Shaping a nanobody for a regulator of ribonuclease activity B domain

A methionine sits on a loop of the target, a regulator of ribonuclease activity B domain-containing protein, in a site that also takes in another loop and helical surface. The binder is a nanobody of 119 residues. All structures here, and every shift in binding, are computed predictions that no experiment has checked.

Target sequence: MSEHLMVFPDRDDADRIAEDLRDEGFTEVRVVREALAGEDDSEDHEWAVHVREDMVADESTAVAQGLRERFAALAEEHDGWYDPDPTTRA

Starting nanobody: QVQLQESGGGLVQAGGSLRLSCAASGSISKIYLNGWYRQAPGKLRELVAAILGFKFEVYADSVKGRFTISRDNAKNTVYLQMNSLKAEDTAVYYCNATFKVDGKQYDYWGQGTQVTVSS

The predicted pose of the binder on its target:
């Protein structure tokens, strides 16, 4: 089971990307509101799209690399960022 | 038991197009990953394109914008449309299918089809 995280400043972008991924066959896609770190205005939020999949478990394969690159491109197109392994990064 | 049959290979002039097909036969409950790989003489087999789930597509950098993978789930057939072909695309192309049954993963490979691009 691999997990992918894309973070977006715009909720509508996060929601649309999540629905597009569900339409493409990703069944474990969630959109979560995240507060910015530190002393922020309570209205400053980022929108995380969490994708869990078991189709490409071997992260060393060319398919796994291509998947990560596509997720990174999706995030960057919408002024976001991508973390391919949010649960294991220090 | 699953068998994969590639077709559509052959000789084509540079700048031309080919469409490869890979039909799966046998008892198949679910294919969740299909791929096209290629191997040129003296080189390692490399990924060309893959499709995950229903339509999520990934491509090798060398073929982006020229090749398109697609799948017809009703026919258990995956396609590779190859446009703007170059001499460097000359290789044997292999179809791959992966699915899980009861937690076990099964990988199936076709026998390969030759693609030759002449200058």

Numbering runs sequentially along each chain rather than following an antibody scheme. Mutations are always in the binder, and each variant is compared with the template, the best design so far. At the start, the binder's CDR2 loop makes most of the contacts, helped by CDR1, CDR3 and the framework.

What do Y32R in CDR1 and V58E in CDR2 do together? The variant is inferior by the score. In the template, binder Tyr32 rests on target Met55 and binder Val58 on target Gly66, but the variant has no reliable pose. Charges may suit these spots poorly, though neither mutation can be singled out.

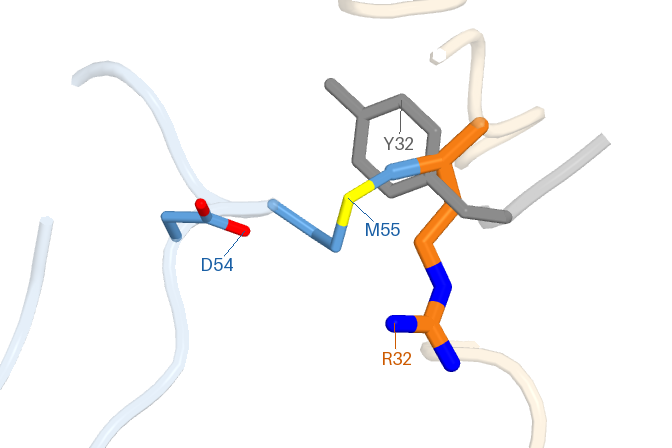
Y32R beside target Asp54 and Met55, with the old side chain gray, the new one orange and target residues blue. The close-ups each come from a single predicted structure, whose polar contacts are dashed; the text follows the consensus of the predictions, so the two can differ.

How do L52P and F54Y in CDR2 fare with K100S in CDR3? By the score they are inferior. Binder Leu52 lies against target Met55, Val56 and Val63, binder Phe54 bonds backbone to backbone with target Glu24, and binder Lys100 forms a salt bridge with target Asp54. The variant cannot be placed with confidence, perhaps because proline distorts CDR2.

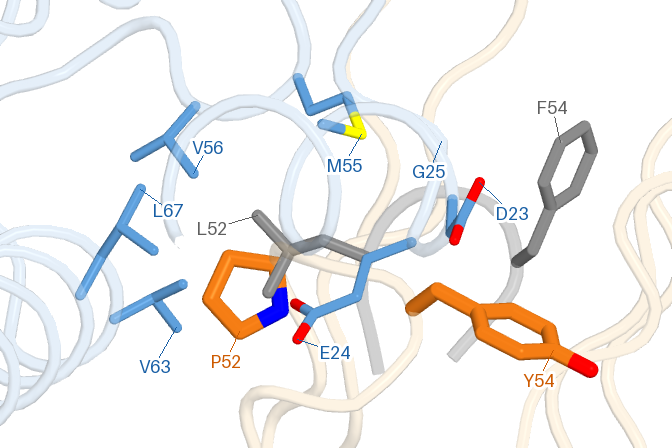
F54Y and L52P near target Glu24, Gly25, Met55, Val56 and Val63.

What about L52F with K100L? The score is about level. The larger binder Phe52 keeps the leucine's contacts and adds target Phe26 and Leu67, while binder Leu100 touches target Asp54 without a salt bridge. CDR2 also trades packing on target Glu24 for hydrogen bonds. Gains and losses may cancel.

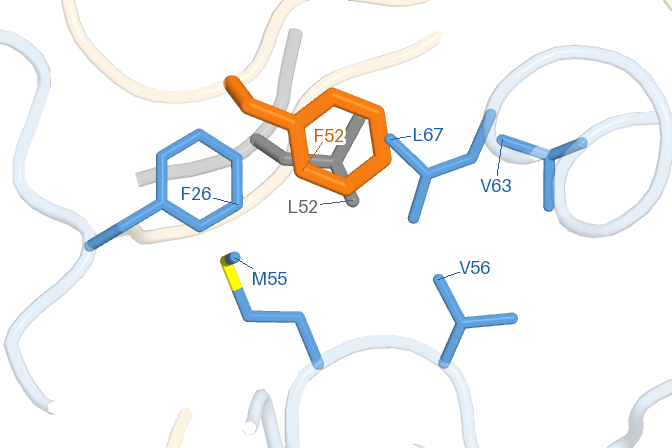
L52F among target Phe26, Met55, Val56, Val63 and Leu67.

And isoleucine at two CDR2 positions, L52I and F54I? This variant is superior by the score and becomes the template. Binder Ile52 adds target Leu67 to the leucine's partners, and binder Ile54 keeps both the backbone bond to target Glu24 and the packing on Glu24 and Gly25. Isoleucine may fit the hydrophobic patch more closely, but the pair shares the credit.

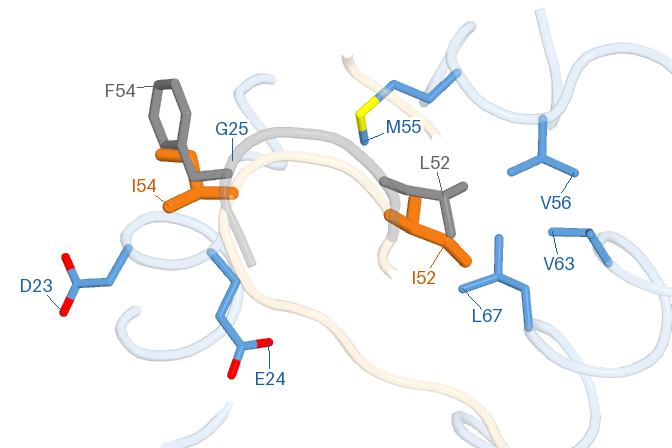
L52I and F54I with target Glu24, Gly25, Met55, Val56, Val63 and Leu67.

What follows from K55R and F56W in CDR2 plus Q105Y in CDR3? The result is inferior by the score. Binder Arg55 adds a salt bridge to its packing on target Glu24, and binder Tyr105 bonds to the backbone of target Asp54, which the glutamine only grazes. Binder Trp56 meets the same target residues as Phe56: Leu21, Glu24, Phe26, Leu67, Arg70 and Phe71. These contacts do not explain the decline.

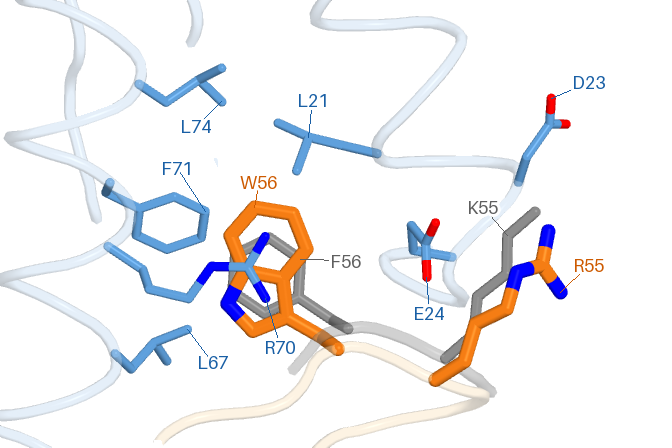
F56W and K55R near target Leu21, Glu24, Arg70 and Phe71.

Where do S29P and Y32D in CDR1, with E57T in CDR2, lead? To a variant far superior by the score, which is the new template. Binder position 29 stays off the target, and binder Asp32 lies on target Met55 as the tyrosine does. The backbone of binder Thr57 bonds to target Arg70, which Glu57 hardly reaches in the preceding template. Binder Leu33 also gains target Met55, and binder Ile52 gains target Phe26. The loops may be better seated, though no one mutation is isolated.

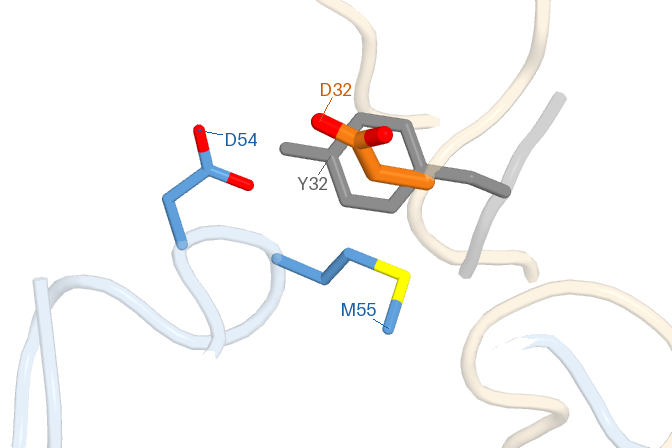
Y32D beside target Asp54 and Met55.

How does G53N in CDR2 combine with K55R and Q105Y? The score rates the variant far inferior. Binder Asn53 touches target Gly25 and Met55, where glycine makes little contact, and binder Tyr105 again bonds to target Asp54. However, binder Arg55 lacks the lysine's backbone bond to target Glu24, and binder Ile52 loses target Phe26 and Val56. A side chain at 53 may push its neighbour out of place.

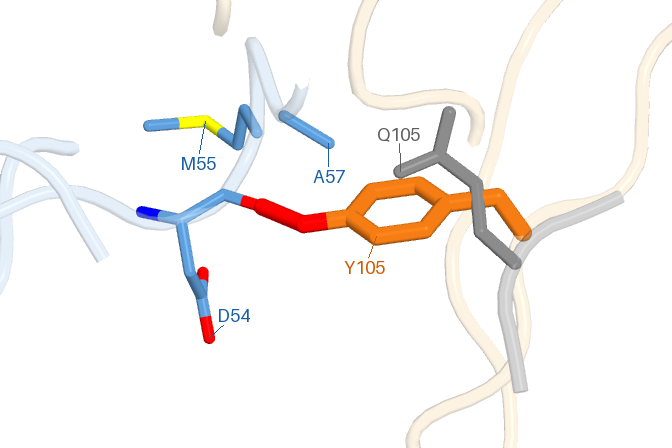
Q105Y with target Asp54, Met55 and Ala57.

What happens with I52D and F56M? The variant is far inferior by the score. Both original binder residues lie among hydrophobic target side chains, sharing Phe26 and Leu67, and no dependable pose emerges without them. Burying an aspartate there would be costly, and flexible methionine may replace a ring poorly.

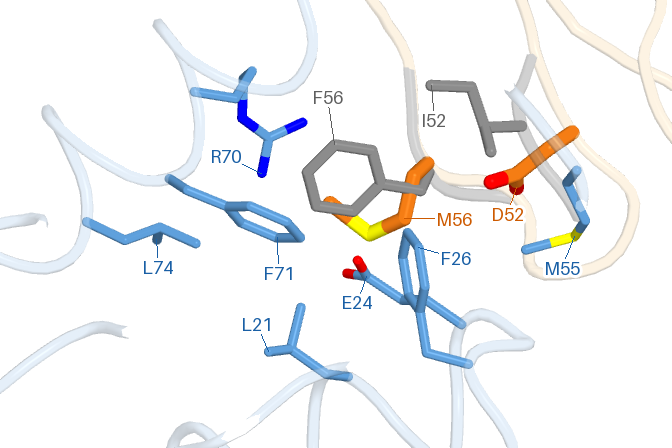
F56M and I52D laid onto the template's pose, near target Leu21, Phe26, Met55 and Phe71.

What of I52G, G53V and V58A, all in CDR2? Together they prove inferior by the score. Binder Gly52 has no lasting contact, while binder Val53 now meets target Glu24, Phe26 and Met55. The pose shifts: binder Ala58 moves from target Gly66 to Val63, binder Lys30 reaches target Glu24, and framework Leu47 leaves target Ala62. The new contacts apparently do not replace the isoleucine's.

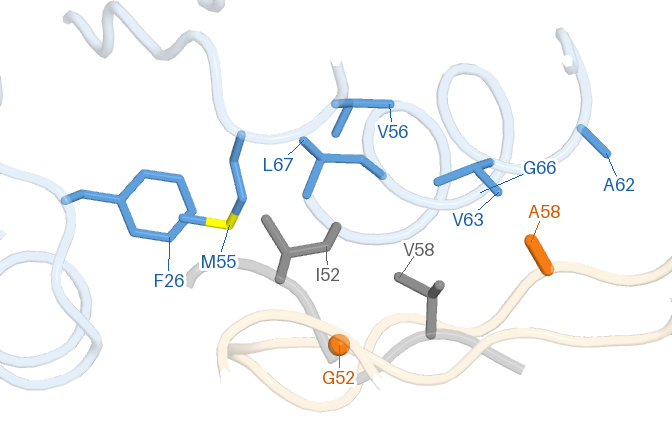
I52G and V58A with target Phe26, Met55, Val63, Gly66 and Leu67.

How do L33F in CDR1 and A50T in CDR2 compare? They are inferior by the score, and by a wide margin. Binder Phe33 extends from target Met55 to Val56 and Val63, and binder Thr50 stays on target Val63. Meanwhile binder Ile52 loses target Val56 and binder Ile54 loses target Gly25, suggesting that the added bulk crowds CDR2.

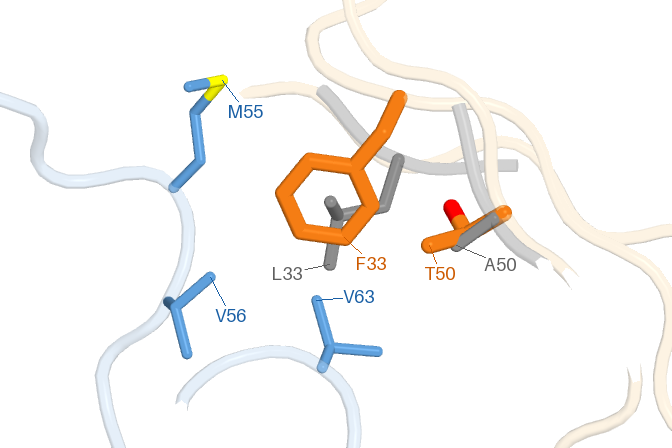
L33F and A50T against target Met55, Val56 and Val63.

What comes of I54H with T57N? A variant far inferior by the score. Binder Asn57 keeps the backbone bond to target Arg70. Binder His54 still hydrogen-bonds to target Glu24, as its two following neighbours do, but the backbone-to-backbone pairing and the packing on target Glu24 and Gly25 disappear. This edge of the site may prefer a nonpolar partner.

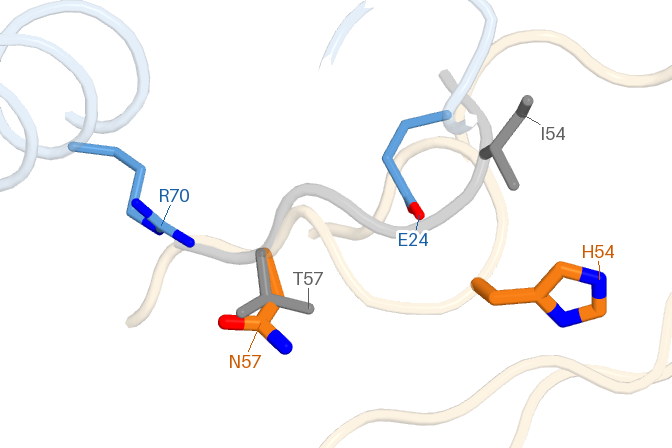
I54H and T57N near target Glu24 and Arg70, with the old binder laid onto the new pose.

And L33F alongside I52T and G53V? By the score, this is far inferior. Of the isoleucine's partners, binder Thr52 keeps only target Met55, which binder Val53 also touches. Binder Phe33 moves from that methionine to target Val56 and Val63, and binder Ile54 leaves target Glu24 for Phe26 and Met55. Threonine is branched like isoleucine but is probably too small and polar here.

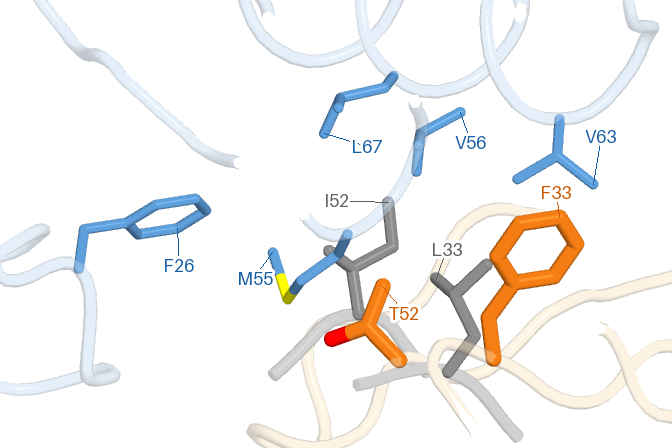
I52T and L33F with target Phe26, Met55, Val56, Val63 and Leu67.

What is the effect of F56L with T57G? The variant comes out inferior by the score. Binder Leu56 holds target Glu24, Phe26 and Arg70 but no longer reaches Leu21, Leu67 or Phe71, so it seems to underfill the pocket. Binder Gly57 retains the bond to target Arg70, which needs no side chain. A new salt bridge from binder Lys64 to target Glu69 does not rescue the design.

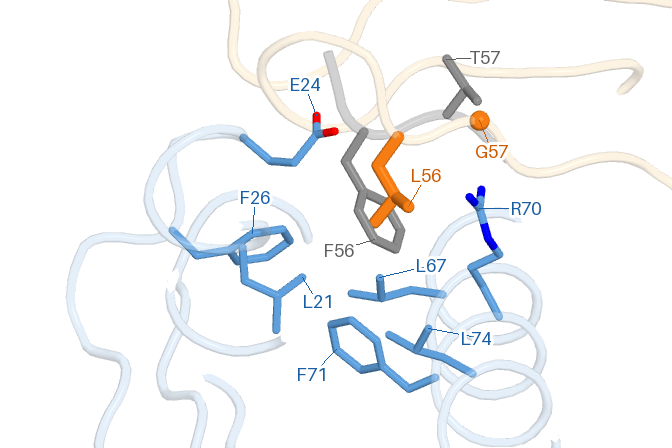
F56L and T57G near target Leu21, Phe26, Leu67, Arg70 and Phe71.

How does the reversal I52L fare with V58T? The pair is far inferior by the score. Binder Thr58 adds a hydrogen bond to the backbone of target Gly66, but binder Leu52 misses target Val56 and Val63, and binder Ile54 loses its backbone pairing with target Glu24. Side-chain shape at 52 may help position the rest of the loop.

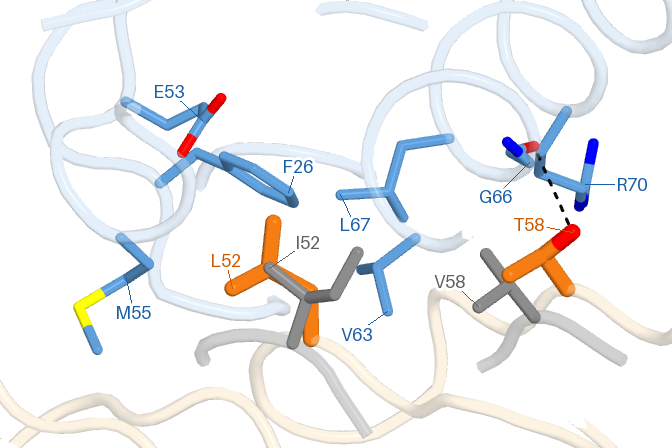
I52L and V58T with target Phe26, Met55, Val63, Gly66 and Leu67.

What if I52L comes with L33M and G53S? The score finds this variant far inferior. Binder Leu52 keeps only target Met55 and Val56, binder Met33 moves from target Met55 to Val63, and binder Ser53 makes almost no contact. Binder Ile54 again loses its bond to target Glu24, and the salt bridge to target Asp54 goes too. Even conservative mutations appear able to unseat CDR2.

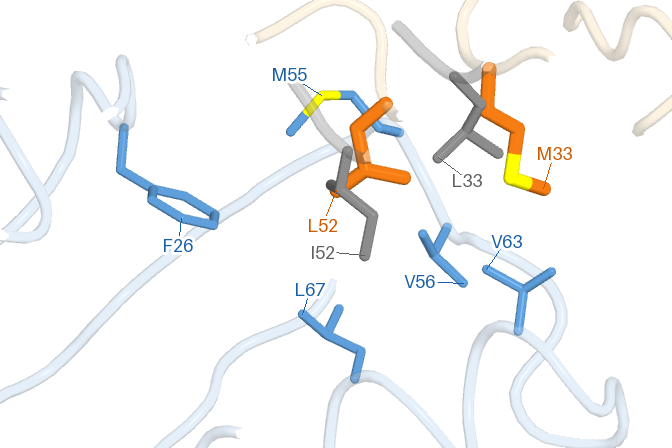
I52L and L33M among target Phe26, Met55, Val56, Val63 and Leu67.

What do V58I and K100S change? The score hardly moves, and the template stays. Binder Ile58 reaches beyond target Gly66 to Val63 and Arg70, while binder Ser100 gives up all steady contact with target Asp54. As with K100L, either the salt bridge matters little or extra packing offsets its loss.

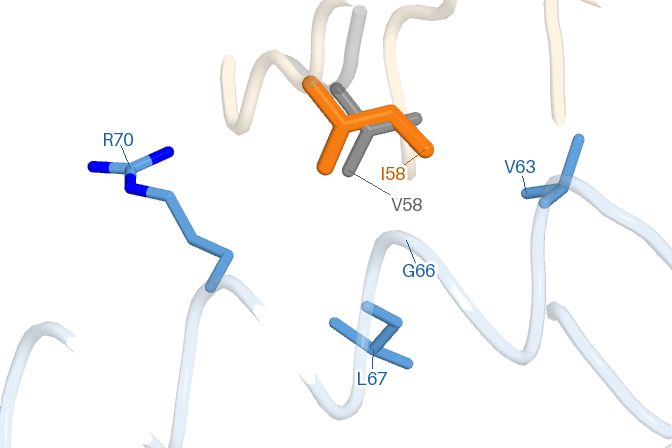
V58I beside target Val63, Gly66, Leu67 and Arg70.

How does D32E pair with F56L? The variant is far inferior by the score. Binder Glu32 still touches target Met55, but its longer side chain brings a negative charge close to target Asp54. Binder Leu56 again misses target Leu21 and Phe71, and binder Ile52 loses target Phe26. Repulsion and an underfilled pocket may both contribute.

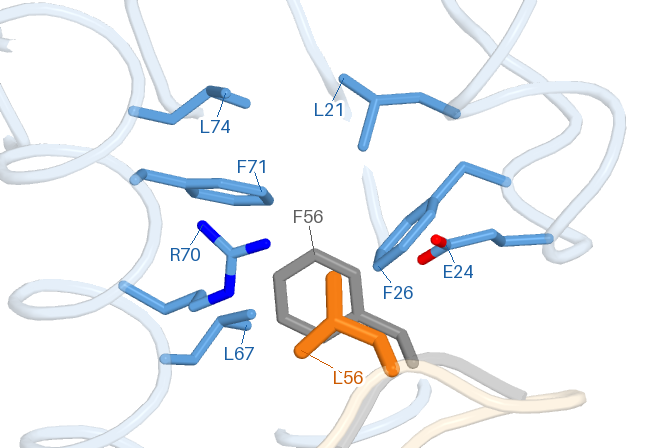
F56L with target Leu21, Phe26, Leu67, Arg70 and Phe71.

And I52Q with K55R? These are far inferior by the score. The template's hydrophobic contacts at binder Ile52 and the bond from binder Lys55 to target Glu24 give way to an uncertain pose. A polar amide probably suits that patch poorly, though K55R also appears only in inferior variants.

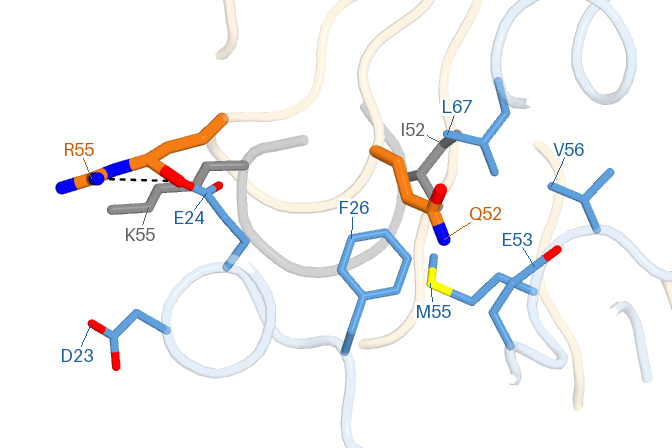
I52Q and K55R near target Glu24, Phe26, Met55, Val56 and Leu67.

The best design overall carries S29P, Y32D, L52I, F54I and E57T. It is far superior to the start by the score, and its predicted interface is moderately confident.

Final nanobody: QVQLQESGGGLVQAGGSLRLSCAASGSIPKIDLNGWYRQAPGKLRELVAAIIGIKFTVYADSVKGRFTISRDNAKNTVYLQMNSLKAEDTAVYYCNATFKVDGKQYDYWGQGTQVTVSS

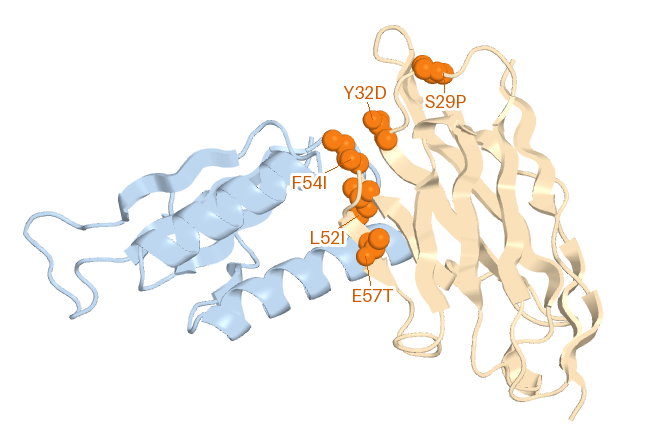
The final complex, with the target pale blue, the binder pale orange and side chains that differ from the start as orange spheres.

What does this target want from a binder? The predictions favor an interface carried by CDR2, with two hydrophobic anchors. Binder position 52 suits isoleucine, or possibly phenylalanine, against target Phe26, Met55, Val56, Val63 and Leu67. Position 56 suits phenylalanine, reaching target Leu21 and Phe71. Around them, the favored binder has Gly53, nonpolar Ile54 and Lys55 pairing their backbones with target Glu24, Thr57 bonding to target Arg70, and valine or isoleucine at 58. Binder Asp32 and Leu33 cover target Met55, while Lys100 looks replaceable.

Since mutations always come in groups, the cautions are inferences. In the binder, the predictions disfavor polar or tiny residues and proline at 52, a smaller residue at 56, any side chain tried at 53, arginine at 55, extra bulk at 33 and a longer acid at 32. New hydrogen bonds and salt bridges do not raise predicted binding in variants where the hydrophobic anchors slip.